Q: What is the target?

A: It is a bacterial nucleotidyltransferase domain-containing protein, or possibly one domain of it. The binder is a 90-residue minibinder. All structures and binding outcomes here come from computer prediction, not measurement.

Q: These are the sequences.

Target: MSNALYQNSETYLKRLLKDRLPTGSRFFLFGSRAQGTAGFAADIDIGIWPQEPLNDTTLSDLQEIIEDSFVPYHVDLVDFSKISNHFKQQSLKKIIPWN

Starting binder: SKEDRKRLAMIKIVKKLLKILGKLLKALEKENKKKGTKGIKQQIRMVRKAIRIAKYLLKALEKNLEKDIQITYKEFLIKAIKRYKAFASQ

Backbone model:
Amino acid sequence: MSNALYQNSETYLKRLLKDRLPTGSRFFLFGSRAQGTAGFAADIDIGIWPQEPLNDTTLSDLQEIIEDSFVPYHVDLVDFSKISNHFKQQSLKKIIPWN
Amino acid sequence: SKEDRKRLAMIKIVKKLLKILGKLLKALEKENKKKGTKGIKQQIRMVRKAIRIAKYLLKALEKNLEKDIQITYKEFLIKAIKRYKAFASQ
């Protein structure tokens, strides 16, 4: 049950990111789902690492699309080119590449 | 049974919540026509998501789907409401 809902959500999100992010952008799962500690309704934390700085509206546009979708999970999109080195190092200890 | 009574009570609660959320959405849409700020538009998206989740929960409860399904959508709904309240209070 929960596996199918998550897998369908993950498949949708991977496709959305591939279609909307600039070519060469890296994206990956991090946080509790990457660490294997996620509960049933845990957030989906997605790291994005673009080759060039993203357009100012890229992440907010993506968030709007995701919020209007069937995906029931809260999705956190994080631009890893813009966060502190400490947060980056902690988060990158365990990730699952999506591309 | 005790579980059946809890499930039926939850159905009533979710139906009342859907009425409240519907009224809230209508008020936000009216405000959006007057003053279509990014904050108002974000509240509308959050309330629409909460309504969608509540409808899925209601369906799971009424059809008495697996307990894990019922619990999962209940948790989604609680989180959606908490997130809306936190955003709206800023």

Where is the site?

A: It spans the target's helical residues Leu5, Glu64, Glu67 and Asp68 and two loop stretches, Phe40 to Asp43 and Ser69 to His74. The binder faces it with its second and third helices.

Q: What does K85I do to the starting design?

A: It is predicted to diminish binding sharply, and the binder can no longer be placed reliably. Its Lys85, in helix 3, has no lasting contact with the target, so the contacts leave this unexplained.

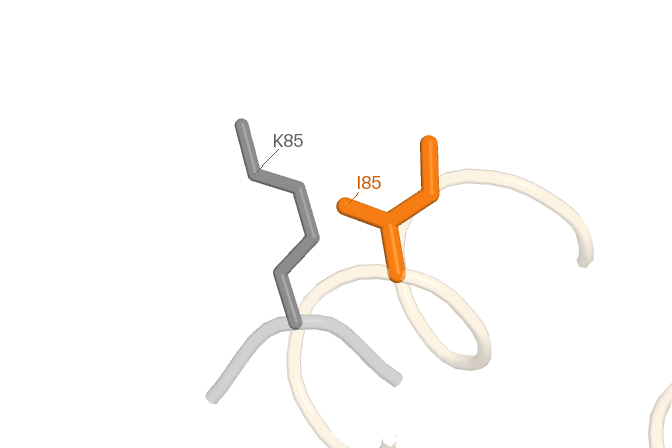
K85I, with no target residue near enough to draw; close-ups show the old side chain in gray, the new in orange and target residues in blue. Only one of the repeated predictions is pictured each time, with dashes for its possible hydrogen bonds; only those that persist from model to model count as bonds in the text.

Q: And Y73I?

A: Predicted affinity decreases. The binder's Tyr73, in helix 3, rests against target Leu5, while the isoleucine variant has no dependable placement. A shorter, branched side chain may not cover that nonpolar surface as the ring does.

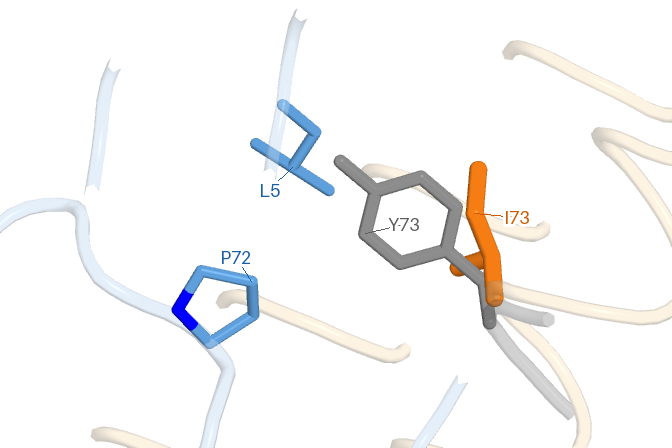
Y73I with target Leu5 and Pro72.

Q: What about F76S?

A: It brings a large predicted loss. The binder's Phe76, in helix 3, nestles among target Leu5, Ala41, Pro72 and Tyr73. Small, polar serine probably leaves this hydrophobic patch unfilled, and the binding arrangement becomes uncertain.

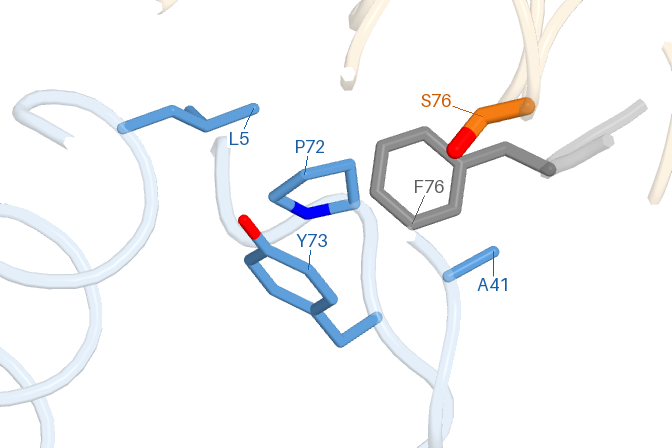
F76S with target Leu5, Ala41, Pro72 and Tyr73.

Q: How does K55Y fare?

A: It is predicted to bind better and becomes the parent sequence. Neither side chain at this helix 2 position keeps contact with the target, and binder Ile69 loses touch with target Met1. The contacts don't account for the gain.

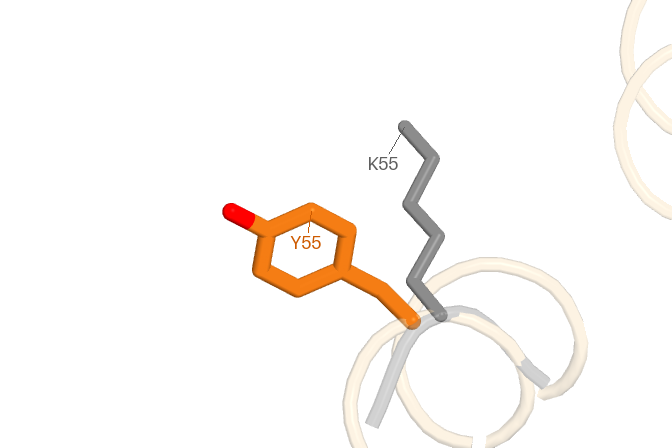
K55Y, with no target residue near enough to draw.

Q: And adding K59F?

A: The modelled interaction gets stronger, so this mutation is carried forward too. Position 59, also in helix 2, stays clear of the target with either residue, although binder Asp68 now meets target Met1. The benefit may be indirect.

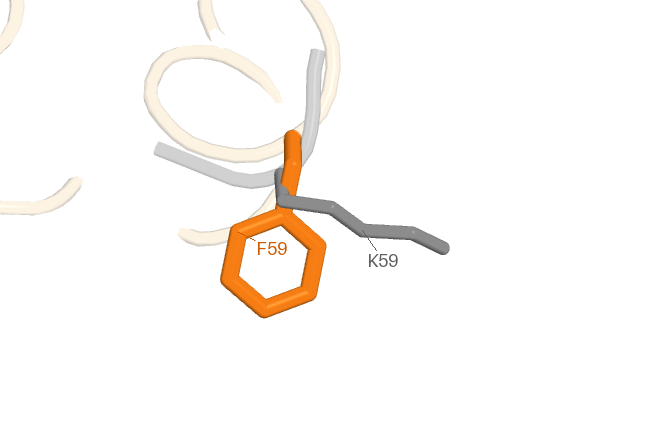
K59F, with no target residue near enough to draw.

Q: What happens with R83M?

A: Predicted affinity decreases steeply. In the parent sequence, Arg83 of helix 3 forms a salt bridge with target Asp43 and both hydrogen-bonds to and leans on target His74. Methionine is long but uncharged and cannot replace those polar bonds, which probably explains why the variant has no reliable placement.

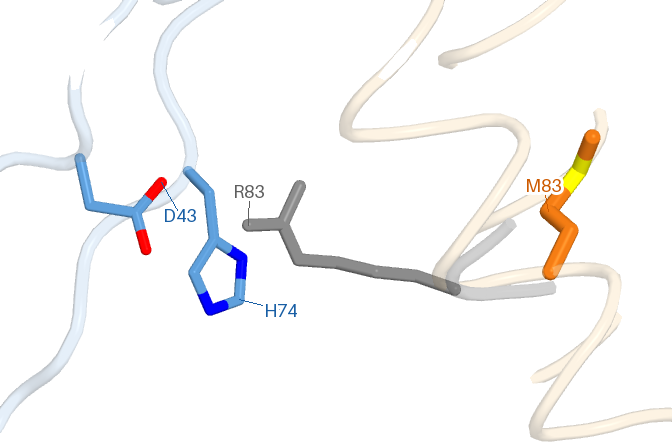
R83M, laid onto the earlier design's pose, with target Asp43 and His74.

Q: How about K49R?

A: The modelled interaction gets weaker. The binder's Lys49, in helix 2, hydrogen-bonds to the backbone of target Val71 and Tyr73 and lies against Pro72. Arginine bonds to the backbone of Pro72 and Tyr73 instead. Contacts also disappear between binder Arg45 and target Asp68, binder Asp68 and target Met1, and binder Glu75 and target Ala41. The charge is unchanged, so the bulkier tip seems to fit this loop less well.

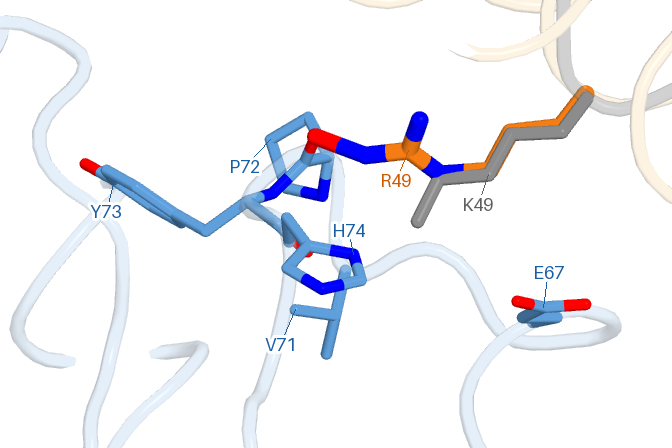
K49R with target Glu67, Val71, Pro72, Tyr73 and His74.

Q: What does T72D do?

A: This variant is predicted to bind far worse, with no trustworthy arrangement on the target. The binder's Thr72, in helix 3, sits against target Phe40 and Ala41. Burying aspartate's charge against these nonpolar residues is likely to be costly.

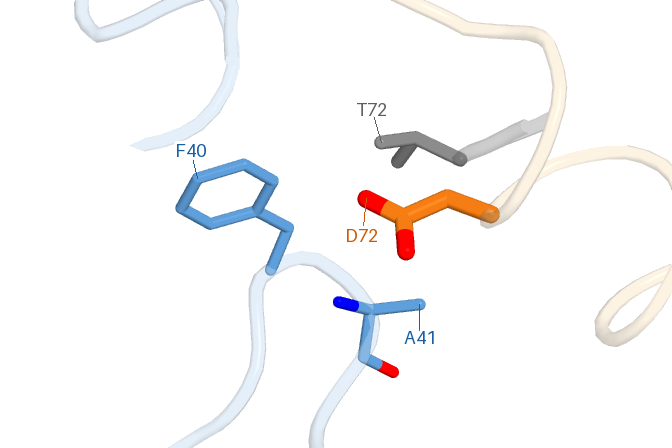
T72D, laid onto the earlier design's pose, with target Phe40 and Ala41.

Q: And E75D?

A: The result is a large predicted loss. The binder's Glu75, in helix 3, touches target Ala41, whereas the variant's placement is uncertain. Aspartate keeps the charge but is shorter and less favorable in helices, and either difference could matter.

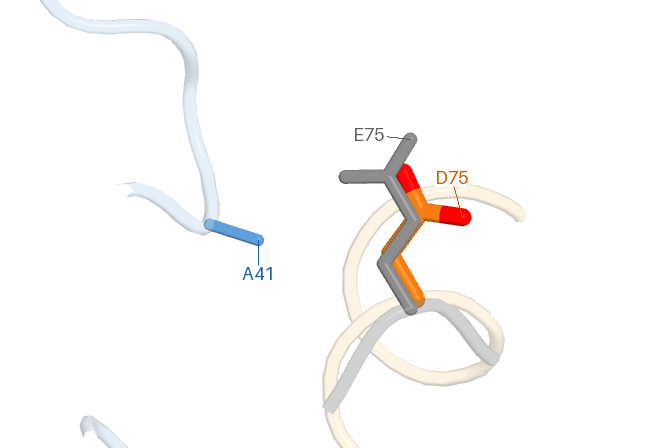
E75D with target Ala41.

Q: What comes of R45A?

A: The modelled interaction gets much weaker. The binder's Arg45, in helix 2, lies along target Glu64, Glu67 and Asp68, forming salt bridges with them. Alanine only grazes Glu67, and binder Asp68 parts from target Met1. This acidic cluster appears to need a long, positively charged partner.

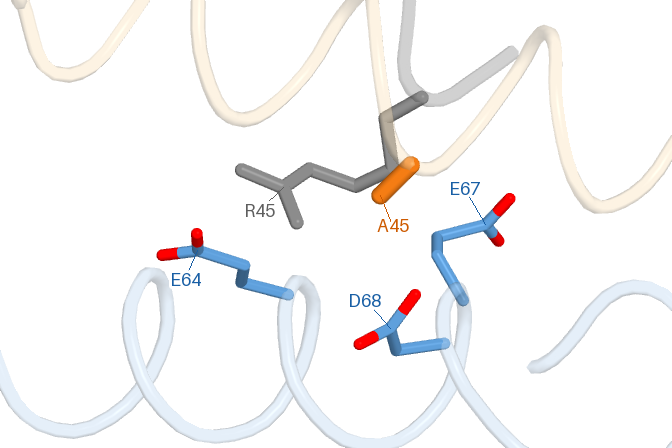
R45A with target Glu64, Glu67 and Asp68.

Q: How does F76M fare?

A: Predicted affinity increases, making this the new parent sequence. Methionine gives up target Leu5 but keeps Ala41, Pro72 and Tyr73. Binder Tyr56 now meets target Pro72 and hydrogen-bonds to the backbone of Phe70, while binder Arg52 settles against target Asp68. Binder Arg83 loses its hydrogen bond to target His74, and binder Asp68 and Glu75 leave target Met1 and Ala41, respectively. A slimmer, flexible side chain may let helix 2 seat better.

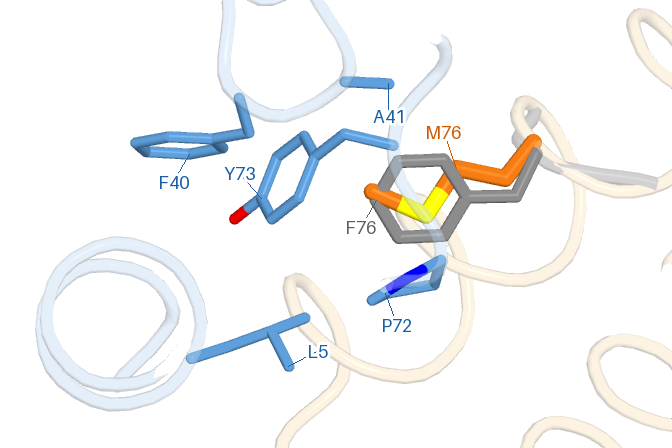
F76M with target Leu5, Phe40, Ala41, Pro72 and Tyr73.

Q: And M76V?

A: It is predicted to diminish binding. Valine still touches target Ala41 and Tyr73 but misses Pro72, and binder Tyr56 loses its hold on target Phe70 and Pro72. Binder Lys49 switches its backbone bond from target Tyr73 to Val71. New contacts from binder Ile71 and Thr72 apparently don't make up for valine's shorter reach.

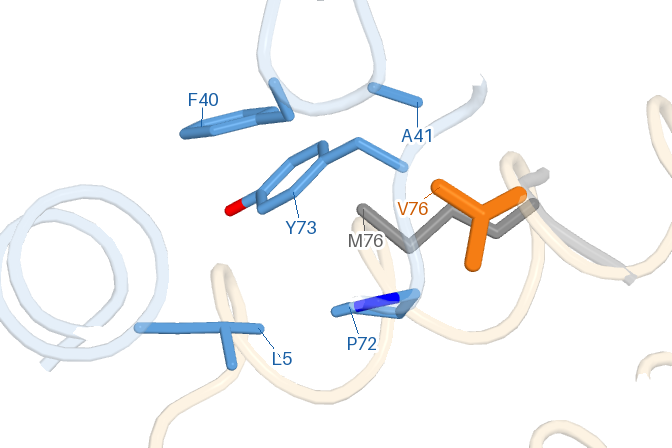
M76V with target Leu5, Phe40, Ala41, Pro72 and Tyr73.

Q: What about M76A?

A: It is predicted to bind worse than the methionine parent. Alanine reaches only target Pro72. Binder Tyr56 again disengages, and binder Thr72 trades target Ala41 for Tyr73, while binder Ile71 meets target Phe40. A methyl group is probably too small for the patch.

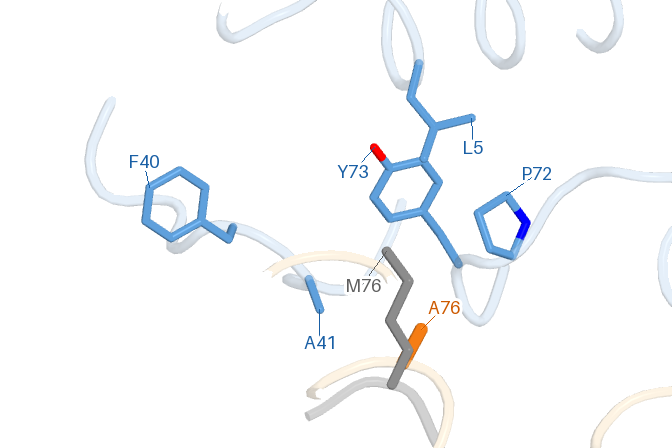
M76A with target Leu5, Phe40, Ala41, Pro72 and Tyr73.

Q: And M76L?

A: It is predicted to boost binding and replaces the parent sequence. Leucine touches target Ala41, Pro72 and Tyr73, as methionine does, and binder Tyr56 stays engaged, though binder Thr72 leaves target Ala41. The contacts alone don't explain the gain, but leucine may fill similar space with less flexibility to lose on binding.

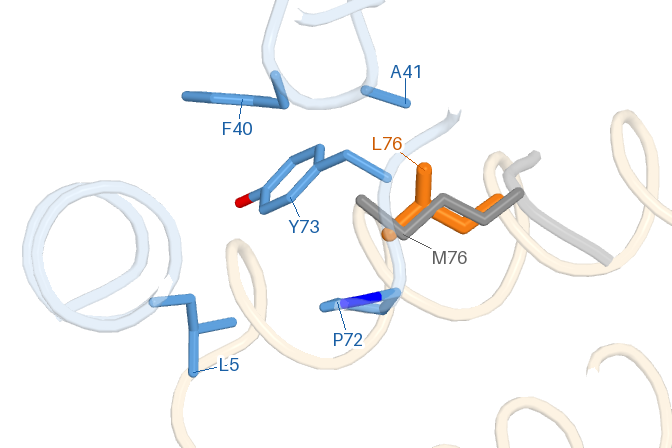
M76L with target Leu5, Phe40, Ala41, Pro72 and Tyr73.

Q: What does I69L do?

A: Predicted affinity is essentially unchanged, and the parent sequence stays. Binder Ile69, in helix 3, has no persistent target contact in the parent, whereas leucine reaches target Leu5. An added contact need not improve a design.

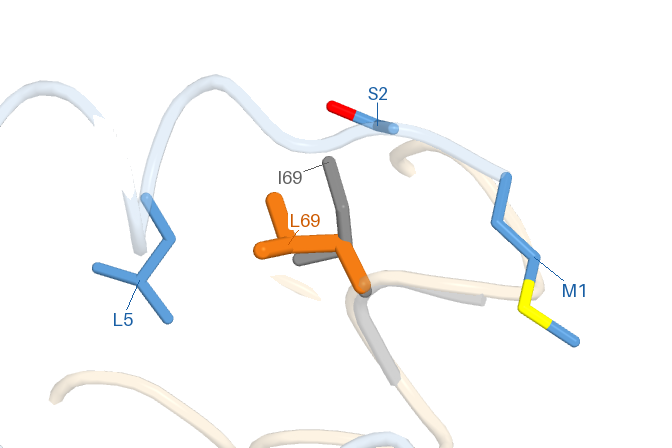
I69L with target Met1, Ser2 and Leu5.

Q: How about R52Y?

A: It gives a predicted loss. The binder's Arg52, in helix 2, hydrogen-bonds to the backbone of target Glu67 and Ser69 and rests on Asp68. Tyrosine instead lies against target Phe70 and bonds to its backbone. Binder Lys49 leaves target Pro72 and takes up bonds to the Glu67 and Ser69 backbone, while binder Arg45 fits less closely against target Glu67 and Asp68. A positive charge probably suits this acidic region better than a ring.

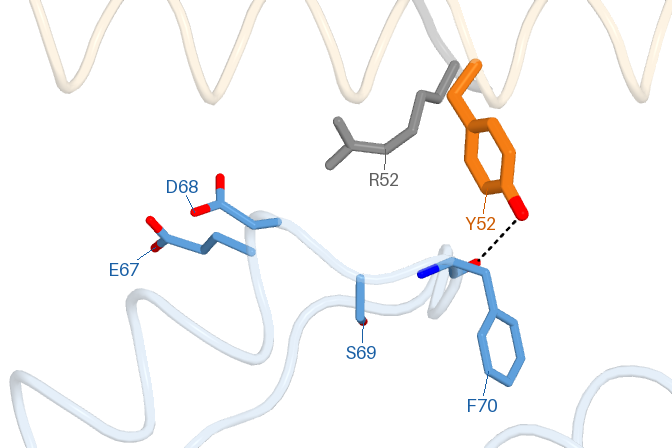
R52Y with target Glu67, Asp68, Ser69 and Phe70.

Q: And L76R?

A: Predicted affinity decreases greatly, and the binder's position becomes uncertain. Arginine would put a charge where leucine meets target Ala41, Pro72 and Tyr73, a nonpolar setting that probably cannot accommodate it.

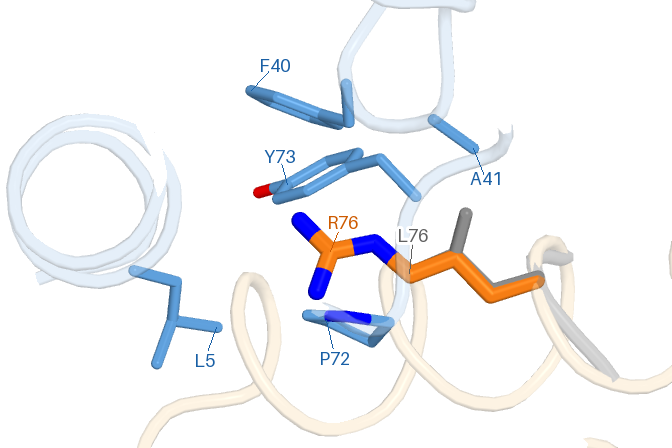
L76R, laid onto the earlier design's pose, with target Leu5, Phe40, Ala41, Pro72 and Tyr73.

Q: Which design comes out best?

A: The one carrying K55Y, K59F and, by way of methionine, F76L. It is predicted to bind far better than the start, and its interface is modelled with confidence.

Final binder: SKEDRKRLAMIKIVKKLLKILGKLLKALEKENKKKGTKGIKQQIRMVRKAIRIAYYLLFALEKNLEKDIQITYKELLIKAIKRYKAFASQ

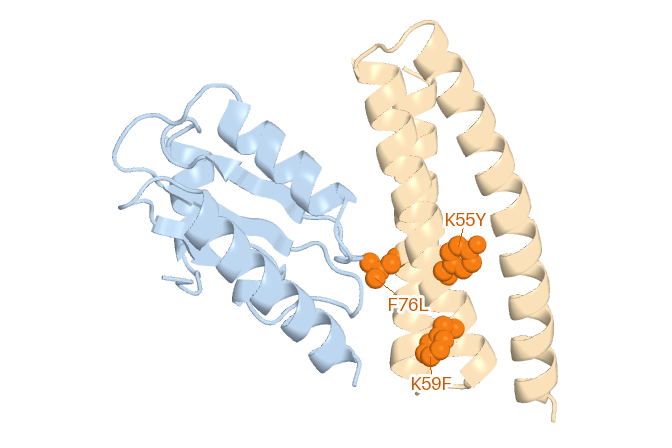
The final complex, with the target pale blue, the binder pale orange and side chains that differ from the start as orange spheres.

Q: What does this target want from a binder?

A: The predictions favor a hydrophobic center flanked by positive charges. Binder position 76, facing target Ala41, Pro72 and Tyr73, does best with leucine, then methionine. Phenylalanine, valine and alanine trail methionine, and serine and arginine bring large predicted losses. Nearby, binder Tyr73 covers target Leu5, and uncharged Thr72 meets target Phe40.

On one flank, the favored binder residues are Arg45 for the target's acidic helix, Arg52 for the adjoining backbone and Lys49 for the loop around Pro72. On the other, Arg83 pairs with target Asp43 and touches His74. Binder Lys79 also pairs with Asp43, and binder Tyr56 holds the target's loop at Phe70 and Pro72, though neither is varied here.

Without direct target contact, binder Tyr55, Phe59 and Lys85 are also favored, for unclear reasons. The predictions argue against removing the arginines' charges, putting charge at binder positions 72 or 76, and assuming that conservative swaps such as K49R or E75D are harmless.